Designing a minibinder against a LexA family regulator

The target is a LexA family transcriptional regulator from Chitinophagaceae. Its site is built mostly from beta strands, with loops and short helical stretches around them, and mixes hydrophobic side chains with charged ones.

Target sequence: MDARDYFSPAGNEDRALPASLEAVDESTMGIDLNEQLIRNKAATFFMRVNSDAMSGAGIQEGDVVIVDRSLPPSSGKVVIASVNGELLIRRLEKQGTHGARLVPASKLAPIALDHFSEKMIWGVVTYVIHHV

Starting binder, 71 residues: MSLEELIEELKRRLEEFRENNGEIPRFEIYANLGDLTFLVMPPGPDEYEEMIKDLIEMLEFLAEERERRRQ

Predicted complex (target, then binder):
């Protein structure tokens, strides 16, 4: 899913709430981030990042990532992958029908997955929460 | 906590949820699983059992992978 499909900040007419919507209910007070960021509560997990493997993509050690297990892992997505009994955060690069690589955004080497199975992918990272 | 301890804790929490009429005790669980520390924030009661069962299954798969690697 494209990032533009889930949240449209004020003034974005392509994705804005309908003009006739008067439904900023006092009880909701505008934007509910749980509703905007979480599509499937039972399949959505929060994980803290312990490494700088993806620092070049703006995912820093100490950040919290939102991981959605209901999304299919497609090429180009940042994913949580199981490799040799360890969970890694990497960009997934599919190579043909059966090949894939887990690509860092750092000086680490990519990891080649000779027999890629989607079971290796725990979920797709949809958001990064970075405390400044 | 270790992977085995995390699995056992989640199983205990699931039993506790079932025995307490769906009341969710407050908890935070931290387990280092490589590049990531797993964080568990309790969902609402409607999602709790499904989420925890899924987590247990995933973590058991990870544990099996570690066991295979040792051989």
């Amino acid at each position: 899913m494209d990032a533009r499909d889930y949240f449209s900040p004020a003034g974005n007419e392509d994705r804005a709430l309908p003009a006739s919507l008067e439904a900023v209910d006092e009880s909701t007070m505008g934007i509910d981030l749980n509703e905007q960021l979480i599509r499937n509560k039972a399949a959505t997990f929060f994980m803290r990042v312990n490494s700088d493997a993806m620092s070049g993509a703006g995912i820093q050690e100490g950040d919290v990532v939102i991981v959605d297990r209901s999304l299919p892992p497609s090429s180009g997505k940042v994913v949580i992958a199981s490799v040799n009994g360890e969970l890694l955060i990497r960009r997934l690069e599919k190579q043909g029908t059966h090949g894939a690589r887990l690509v860092p955004a750092s000086k680490l080497a990519p990891i080649a997955l000779d027999h890629f199975s989607e079971k290796m992918i725990w979920g797709v990272v949809t958001y990064v929460i970075h405390h400044v | 906590m270790s992977l085995e301890e995390l699995i056992e804790e989640l199983k205990r929490r699931l039993e506790e949820f079932r025995e307490n009429n769906g009341e969710i005790p407050r908890f935070e669980i931290y387990a280092n699983l490589g590049d990531l520390t797993f964080l568990v924030m309790p969902p609402g009661p409607d999602e709790y059992e499904e989420m925890i069962k899924d987590l247990i299954e995933m973590l058991e798969f990870l544990a099996e992978e570690r066991e295979r690697r040792r051989q």

Every structure and effect described here is computed, not measured.

In the starting model, the binder's second strand pairs with the target's Phe46 and Arg48, and the loop before it reaches the target's Asn50 and Leu87. The binder's second helix runs from the target's Ala42, across Phe45 and Trp122, to the turn at Asn84 and Gly85. Each mutant is made from, and compared with, the best design so far, which I call the working design.

1. Together, D35V, E65Q and R69T are expected to leave binding about as it is. The binder's Asp35 makes a salt bridge to the target's Arg90 and hydrogen bonds to Ser51 and Ile89, all of which valine gives up. On the helix, Gln65 and Thr69 preserve hydrogen bonds to the target's Ser82, Gly85 and Asn84. The contacts do not explain why the loop's losses cost so little. We keep the starting design.

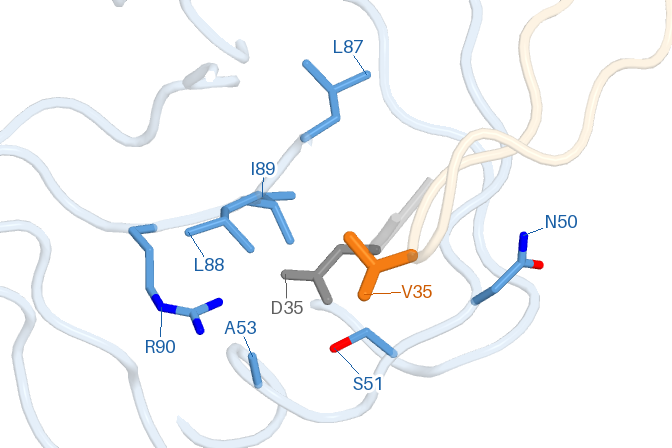
D35V near the target's Asn50, Ser51, Ile89 and Arg90, with the old side chain gray, the new one orange and target residues blue. The close-ups each come from a single predicted structure, whose polar contacts are dashed; some don't hold up in repeat predictions, and the text doesn't count them.

2. Judged against the working design, T37G, L39I and L55I confer improved predicted binding. The binder's Gly37 loses threonine's hydrogen bond to the target's Asn50 but still pairs with Arg48. Ile39 keeps only the contact with the target's Met47, and Ile55 rests on Phe45 as leucine did. The mutated positions lose contacts overall, so the gain may lie elsewhere, perhaps in the binder's Met58 now reaching the target's Leu87. All three mutations are carried forward.

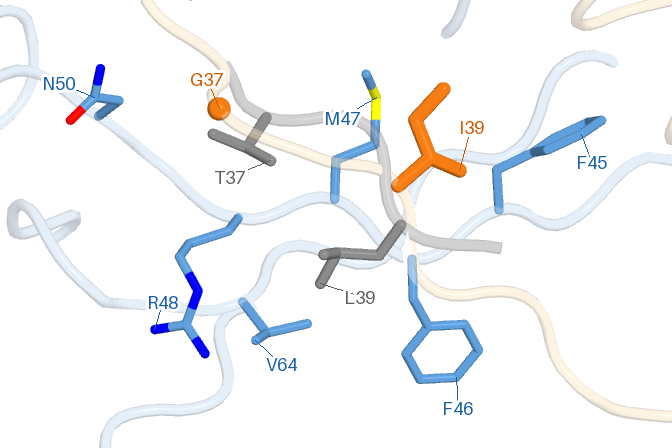
L39I and T37G beside the target's Phe46, Met47, Arg48 and Asn50.

3. Introduced into this binder, L33R and I39Y are a large predicted setback. The binder's Leu33 packs against the target's Leu87 and pairs with its backbone, whereas arginine only grazes it. Tyr39 leaves the target's Met47 for Arg48, and the binder's Arg66 lets go of Gly85 and Glu86. Either a charge beside a hydrophobic residue or a bulky ring on the strand could be responsible. Neither is kept.

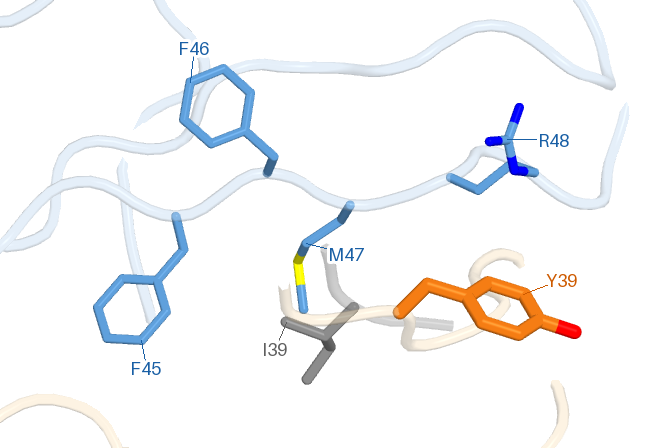
I39Y with the target's Phe45, Phe46, Met47 and Arg48.

4. F61K with R69A yields a binder modelled as roughly equivalent to the working design. The binder's Phe61 lies against the target's Ser82, and lysine instead hydrogen bonds to that serine and the Lys119 backbone. Ala69 abandons the arginine's links to the target's Asn84 and Glu86. Either these helix contacts matter little or the changes cancel. The working design stands.

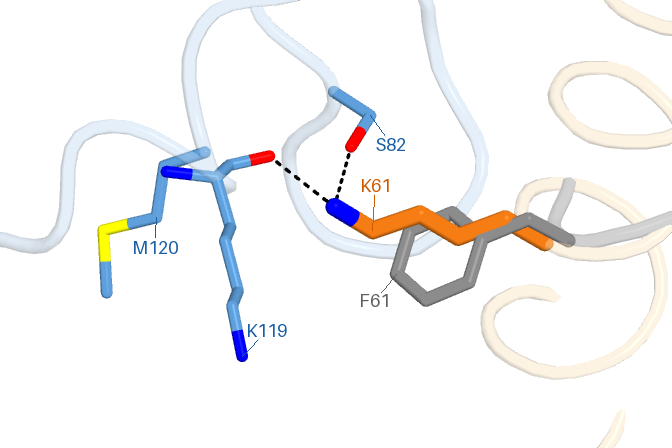
F61K near the target's Ser82, Lys119 and Met120.

5. P43E and M51H are expected to improve binding greatly. The binder's Pro43 has no steady partner, but glutamate forms a salt bridge with the target's Lys41. His51 retains methionine's packing on the target's Phe45 and adds hydrogen bonds to the backbone of Lys41 and Ala42. Farther off, the binder's Glu28 pairs with the target's Arg48. Polar anchoring at this end of the site plausibly drives the gain, though the mutations cannot be credited separately. Both join the working design.

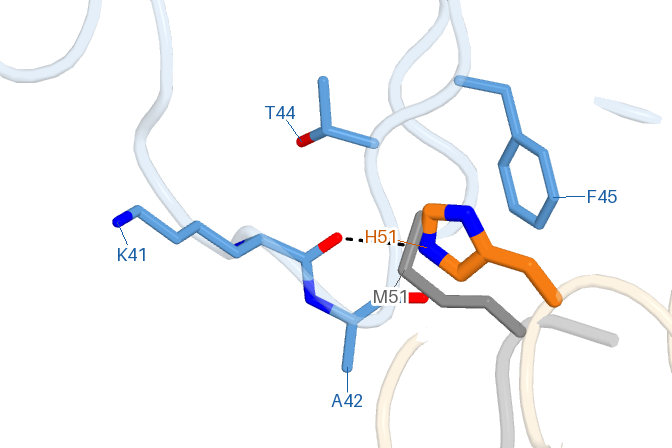
M51H beside the target's Lys41, Ala42, Thr44 and Phe45.

6. Relative to that design, I39Y, I55M and E65Q confer much weaker predicted binding. The binder's Ile39 by now pairs with the target's Phe46 backbone and nestles among Phe46, Met47, Arg48 and Val64; tyrosine holds only Arg48. Met55 still covers the target's Phe45, and Gln65 adds contact with Gly85. I suspect the tyrosine, which also featured in mutant 3 and may be too large to let the strands pair. The mutant is dropped.

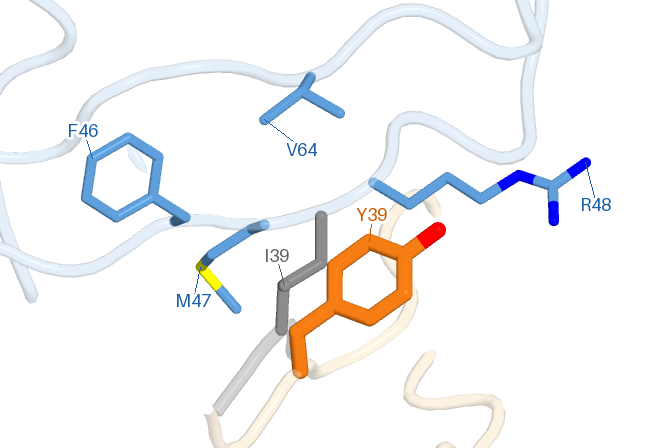
I39Y with the target's Phe46, Met47, Arg48 and Val64.

7. In this binder, E28F, F38L and L62G are predicted to be a major setback. Phe28 cannot replace the salt bridge to the target's Arg48. Leu38 hardly reaches the target's Met47, where phenylalanine also spanned Leu87 and Trp122. Gly62 removes the side chain covering the target's Gly85, Glu86 and Leu87, and glycine tends to destabilize helices. Any of these could hurt, and none is retained.

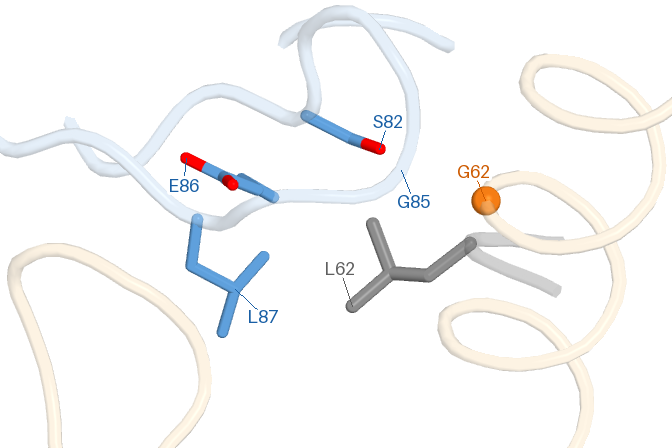
L62G near the target's Ser82, Gly85, Glu86 and Leu87.

8. Applying G34V, D54W and F61H yields a far looser binder in the prediction. Val34 adds packing on the target's Glu86 and Leu88, while His61 hydrogen bonds to Ser82 and touches Trp122. Trp54 also reaches that tryptophan, but sacrifices the aspartate's salt bridge to the target's Arg69. The binder's Phe38 loses Trp122, and its His51 loses the hydrogen bond to Ala42, so the added bulk may displace better contacts. The working design is unchanged.

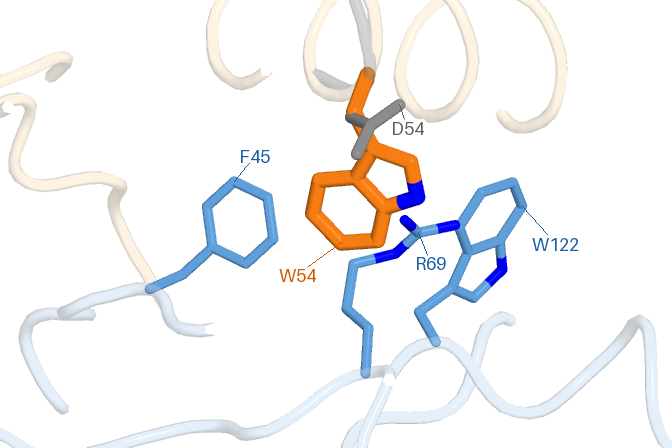
D54W beside the target's Phe45, Arg69 and Trp122.

9. L36V, E50K and M58L are expected to strengthen binding. The binder's Val36 keeps leucine's contacts with the target's Met47, Ile80 and Leu87 but releases Leu88 and Ile89. Leu58 covers the target's Leu87 and Trp122 as methionine did, and position 50 only skims Ala42 with either charge. The binder's Phe38 regains the target's Phe45, hinting that these hydrophobic residues fit together better, although the contacts give no firm explanation. We adopt all three.

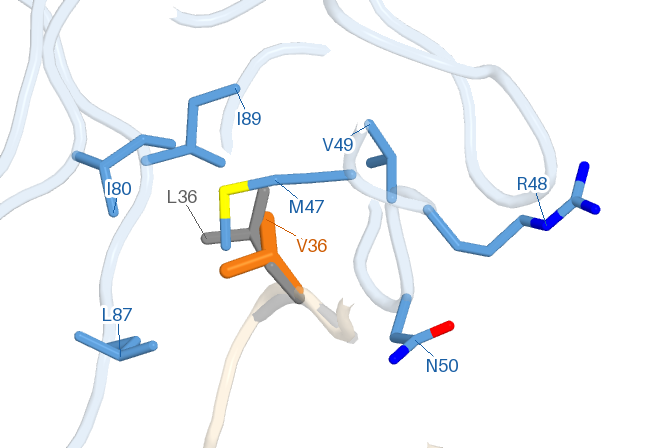
L36V among the target's Met47, Ile80, Leu87 and Ile89.

10. Against the updated design, E28Q, V36I and L58K confer sharply diminished predicted binding. Neutral Gln28 loses the target's Arg48, while Ile36 touches the same residues as valine. Lys58 gives up the target's Leu87 and brings a positive charge close to the target's Arg69. The binder's Ile39 also loses its backbone pairing. The charge changes look the likelier culprits, and the mutant is set aside.

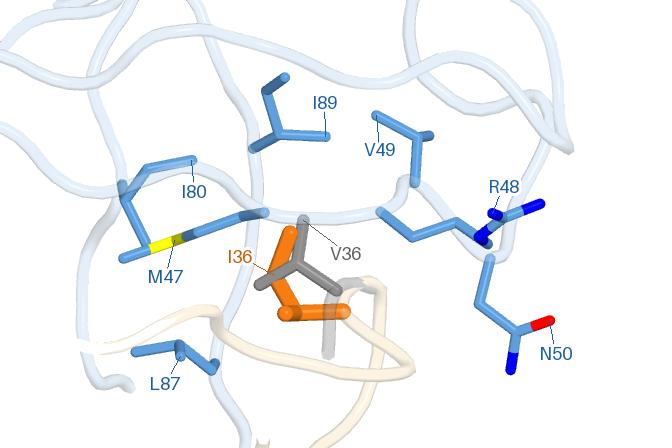
V36I among the target's Met47, Ile80 and Leu87.

11. The combination I39F, F61N and R66H is a severe setback for modelled binding. Phe39 merely brushes the target's Phe46, losing isoleucine's backbone pairing and snug packing, which again suggests that rings fit poorly here. Asn61 scarcely reaches the target's Ser82. His66 stays on the target's Gly85 but lacks the arginine's hydrogen bond there and its salt bridge to Glu86. We keep the working design.

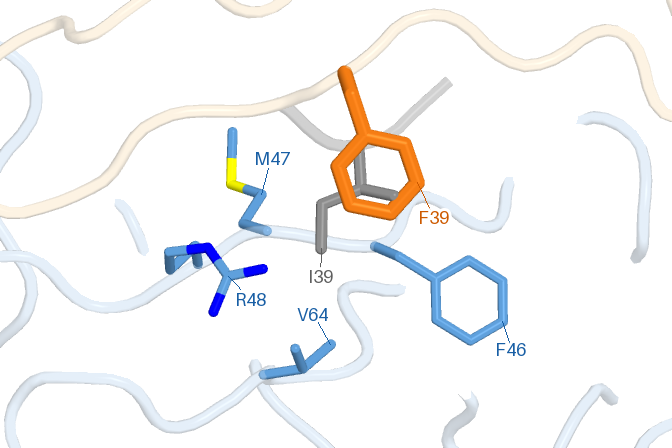
I39F with the target's Phe46, Met47, Arg48 and Val64.

12. E19R, I29V and E47T yield a much looser predicted binder. Positions 19 and 29 have no steady target contact before or after, and Thr47 actually gains packing on the target's Lys41 and Ala42. Those contacts do not account for the result. The binder's Glu28, Phe38 and Met41 each lose some packing, so an indirect shift of its strands is possible. Nothing is carried forward.

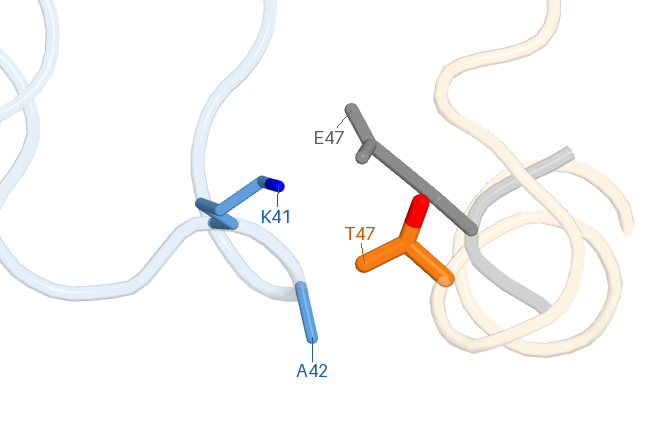
E47T beside the target's Lys41 and Ala42.

13. D35Y, E43H and F61L are expected to weaken binding greatly. Tyr35 loses the salt bridge to the target's Arg90 and the hydrogen bonds to Ser51, Leu87 and Ile89. His43 touches the target's Lys41 but forfeits glutamate's salt bridge and its hydrogen bond to Asn34, and Leu61 draws away from Ser82. Since mutant 1 tolerated similar losses at position 35, tyrosine's bulk or the missing Glu43 seems a likelier cause. The mutant is discarded.

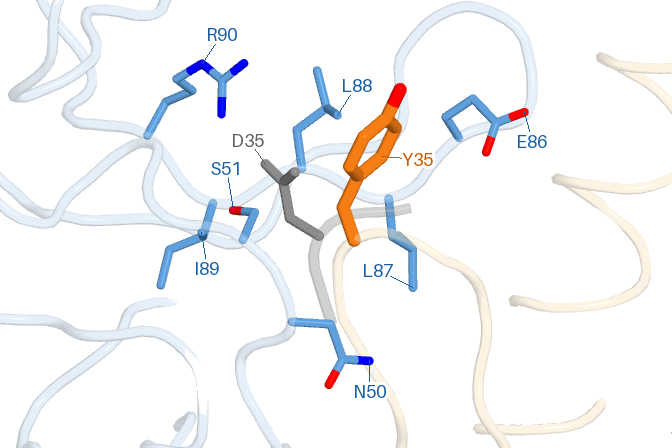
D35Y near the target's Asn50, Ser51, Leu88 and Arg90.

14. Compared with the working design, E43S, E65Q and R66A confer far weaker predicted binding. Ser43 releases the target's Asn34 and Lys41, Gln65 loses the hydrogen bond to Ser82, and Ala66 gives up Glu86 and most of its hold on Gly85. E65Q was part of a neutral mutant earlier, so I suspect the loss of charged anchors at both ends of the site. None of these is kept.

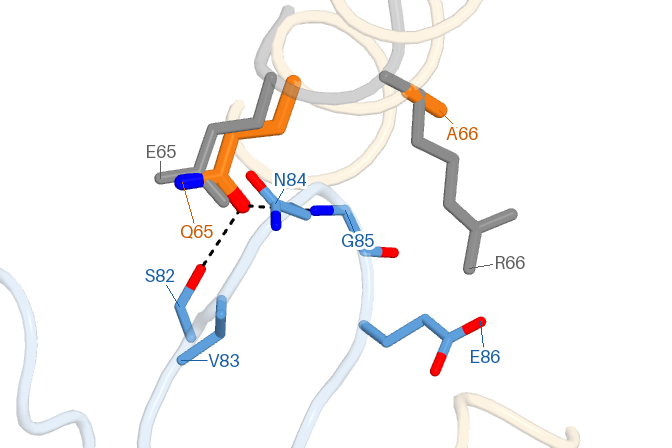
E65Q and R66A beside the target's Ser82, Asn84, Gly85 and Glu86.

15. Introduced together, E19R and F61K are a roughly neutral change for predicted binding. Arg19 stays clear of the target, and Lys61 again trades phenylalanine's packing for hydrogen bonds to the target's Ser82 and Lys119 backbone. This suggests that position 61 need not be aromatic, and that E19R alone does not explain mutant 12. The working design stays.

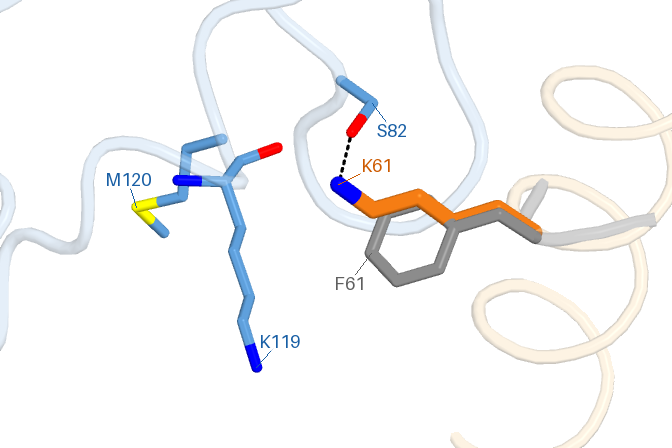
F61K near the target's Ser82, Lys119 and Met120.

16. V36Q, I39L and E65T, applied to this binder, yield a much looser predicted complex. Gln36 keeps valine's neighbours and adds the target's Ile89, but places a polar amide among hydrophobic side chains, which is probably costly. Leu39 keeps the backbone pairing yet loses the target's Met47 and Arg48. The shorter Thr65 no longer hydrogen bonds to the target's Ser82 or Gly85. We do not adopt them.

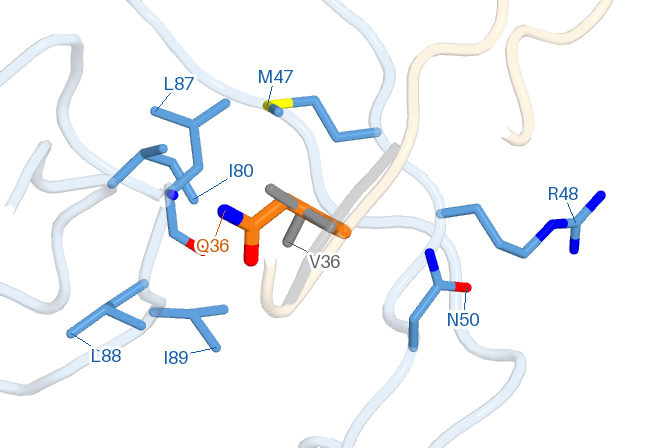
V36Q among the target's Met47, Ile80, Leu87 and Ile89.

17. L33Y, G37A and F61Y are expected to weaken binding. Tyr33 still pairs with the backbone of the target's Leu87 but loses leucine's packing on it, and the binder's Phe38 loses Leu87 too. Ala37 and Tyr61 preserve the contacts with the target's Arg48 and Ser82. Poorer coverage of that leucine is a reasonable, if unproven, explanation. The mutant is left behind.

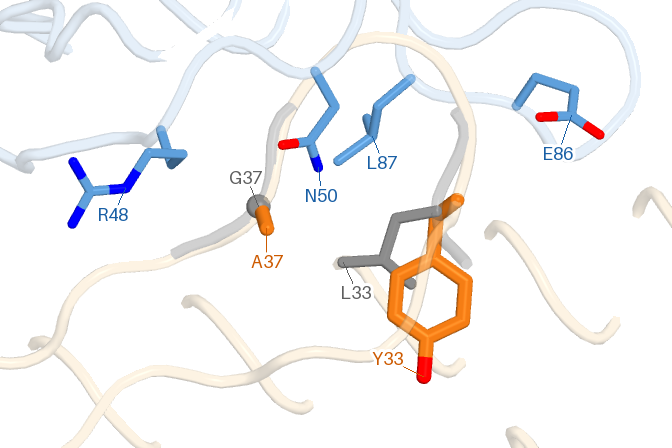
G37A and L33Y near the target's Arg48, Asn50, Glu86 and Leu87.

The best design overall is mutant 9, which carries L36V, T37G, L39I, P43E, E50K, M51H, L55I and M58L. It has a confidently modelled interface and is predicted to bind far better than the start.

Final sequence: MSLEELIEELKRRLEEFRENNGEIPRFEIYANLGDVGFIVMPEGPDEYEKHIKDIIELLEFLAEERERRRQ

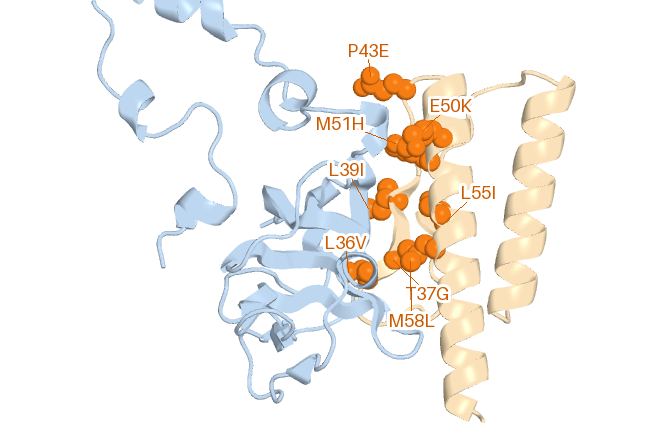
The final complex, with the target pale blue, the binder pale orange and side chains that differ from the start as orange spheres.

Because the mutations came in groups, preferences at single positions remain inferences. The predictions favor a binder strand paired with the target's Phe46 and Arg48, carrying a compact hydrophobic residue at 36, glycine at 37, phenylalanine at 38 and isoleucine at 39. Together with leucines at 33, 58 and 62 and isoleucine at 55, this strand covers the target's Phe45, Met47, Ile80, Leu87 and Trp122.

Around that core, they favor acids at binder positions 28, 43 and 54, facing the target's Arg48, Lys41 and Arg69, and histidine at 51 to bond with the backbone near Ala42. The binder's Glu65 and Arg66 suit the target's turn from Ser82 to Glu86. Positions 61 and 69 appear more forgiving, and Asp35, though well connected, could be replaced by valine in one neutral mutant. What the predictions suggest avoiding is an aromatic ring at 39, a polar or charged residue at 33, 36 or 58, a smaller side chain at 38 or 62, and removal of the acids at 28, 43 and 54.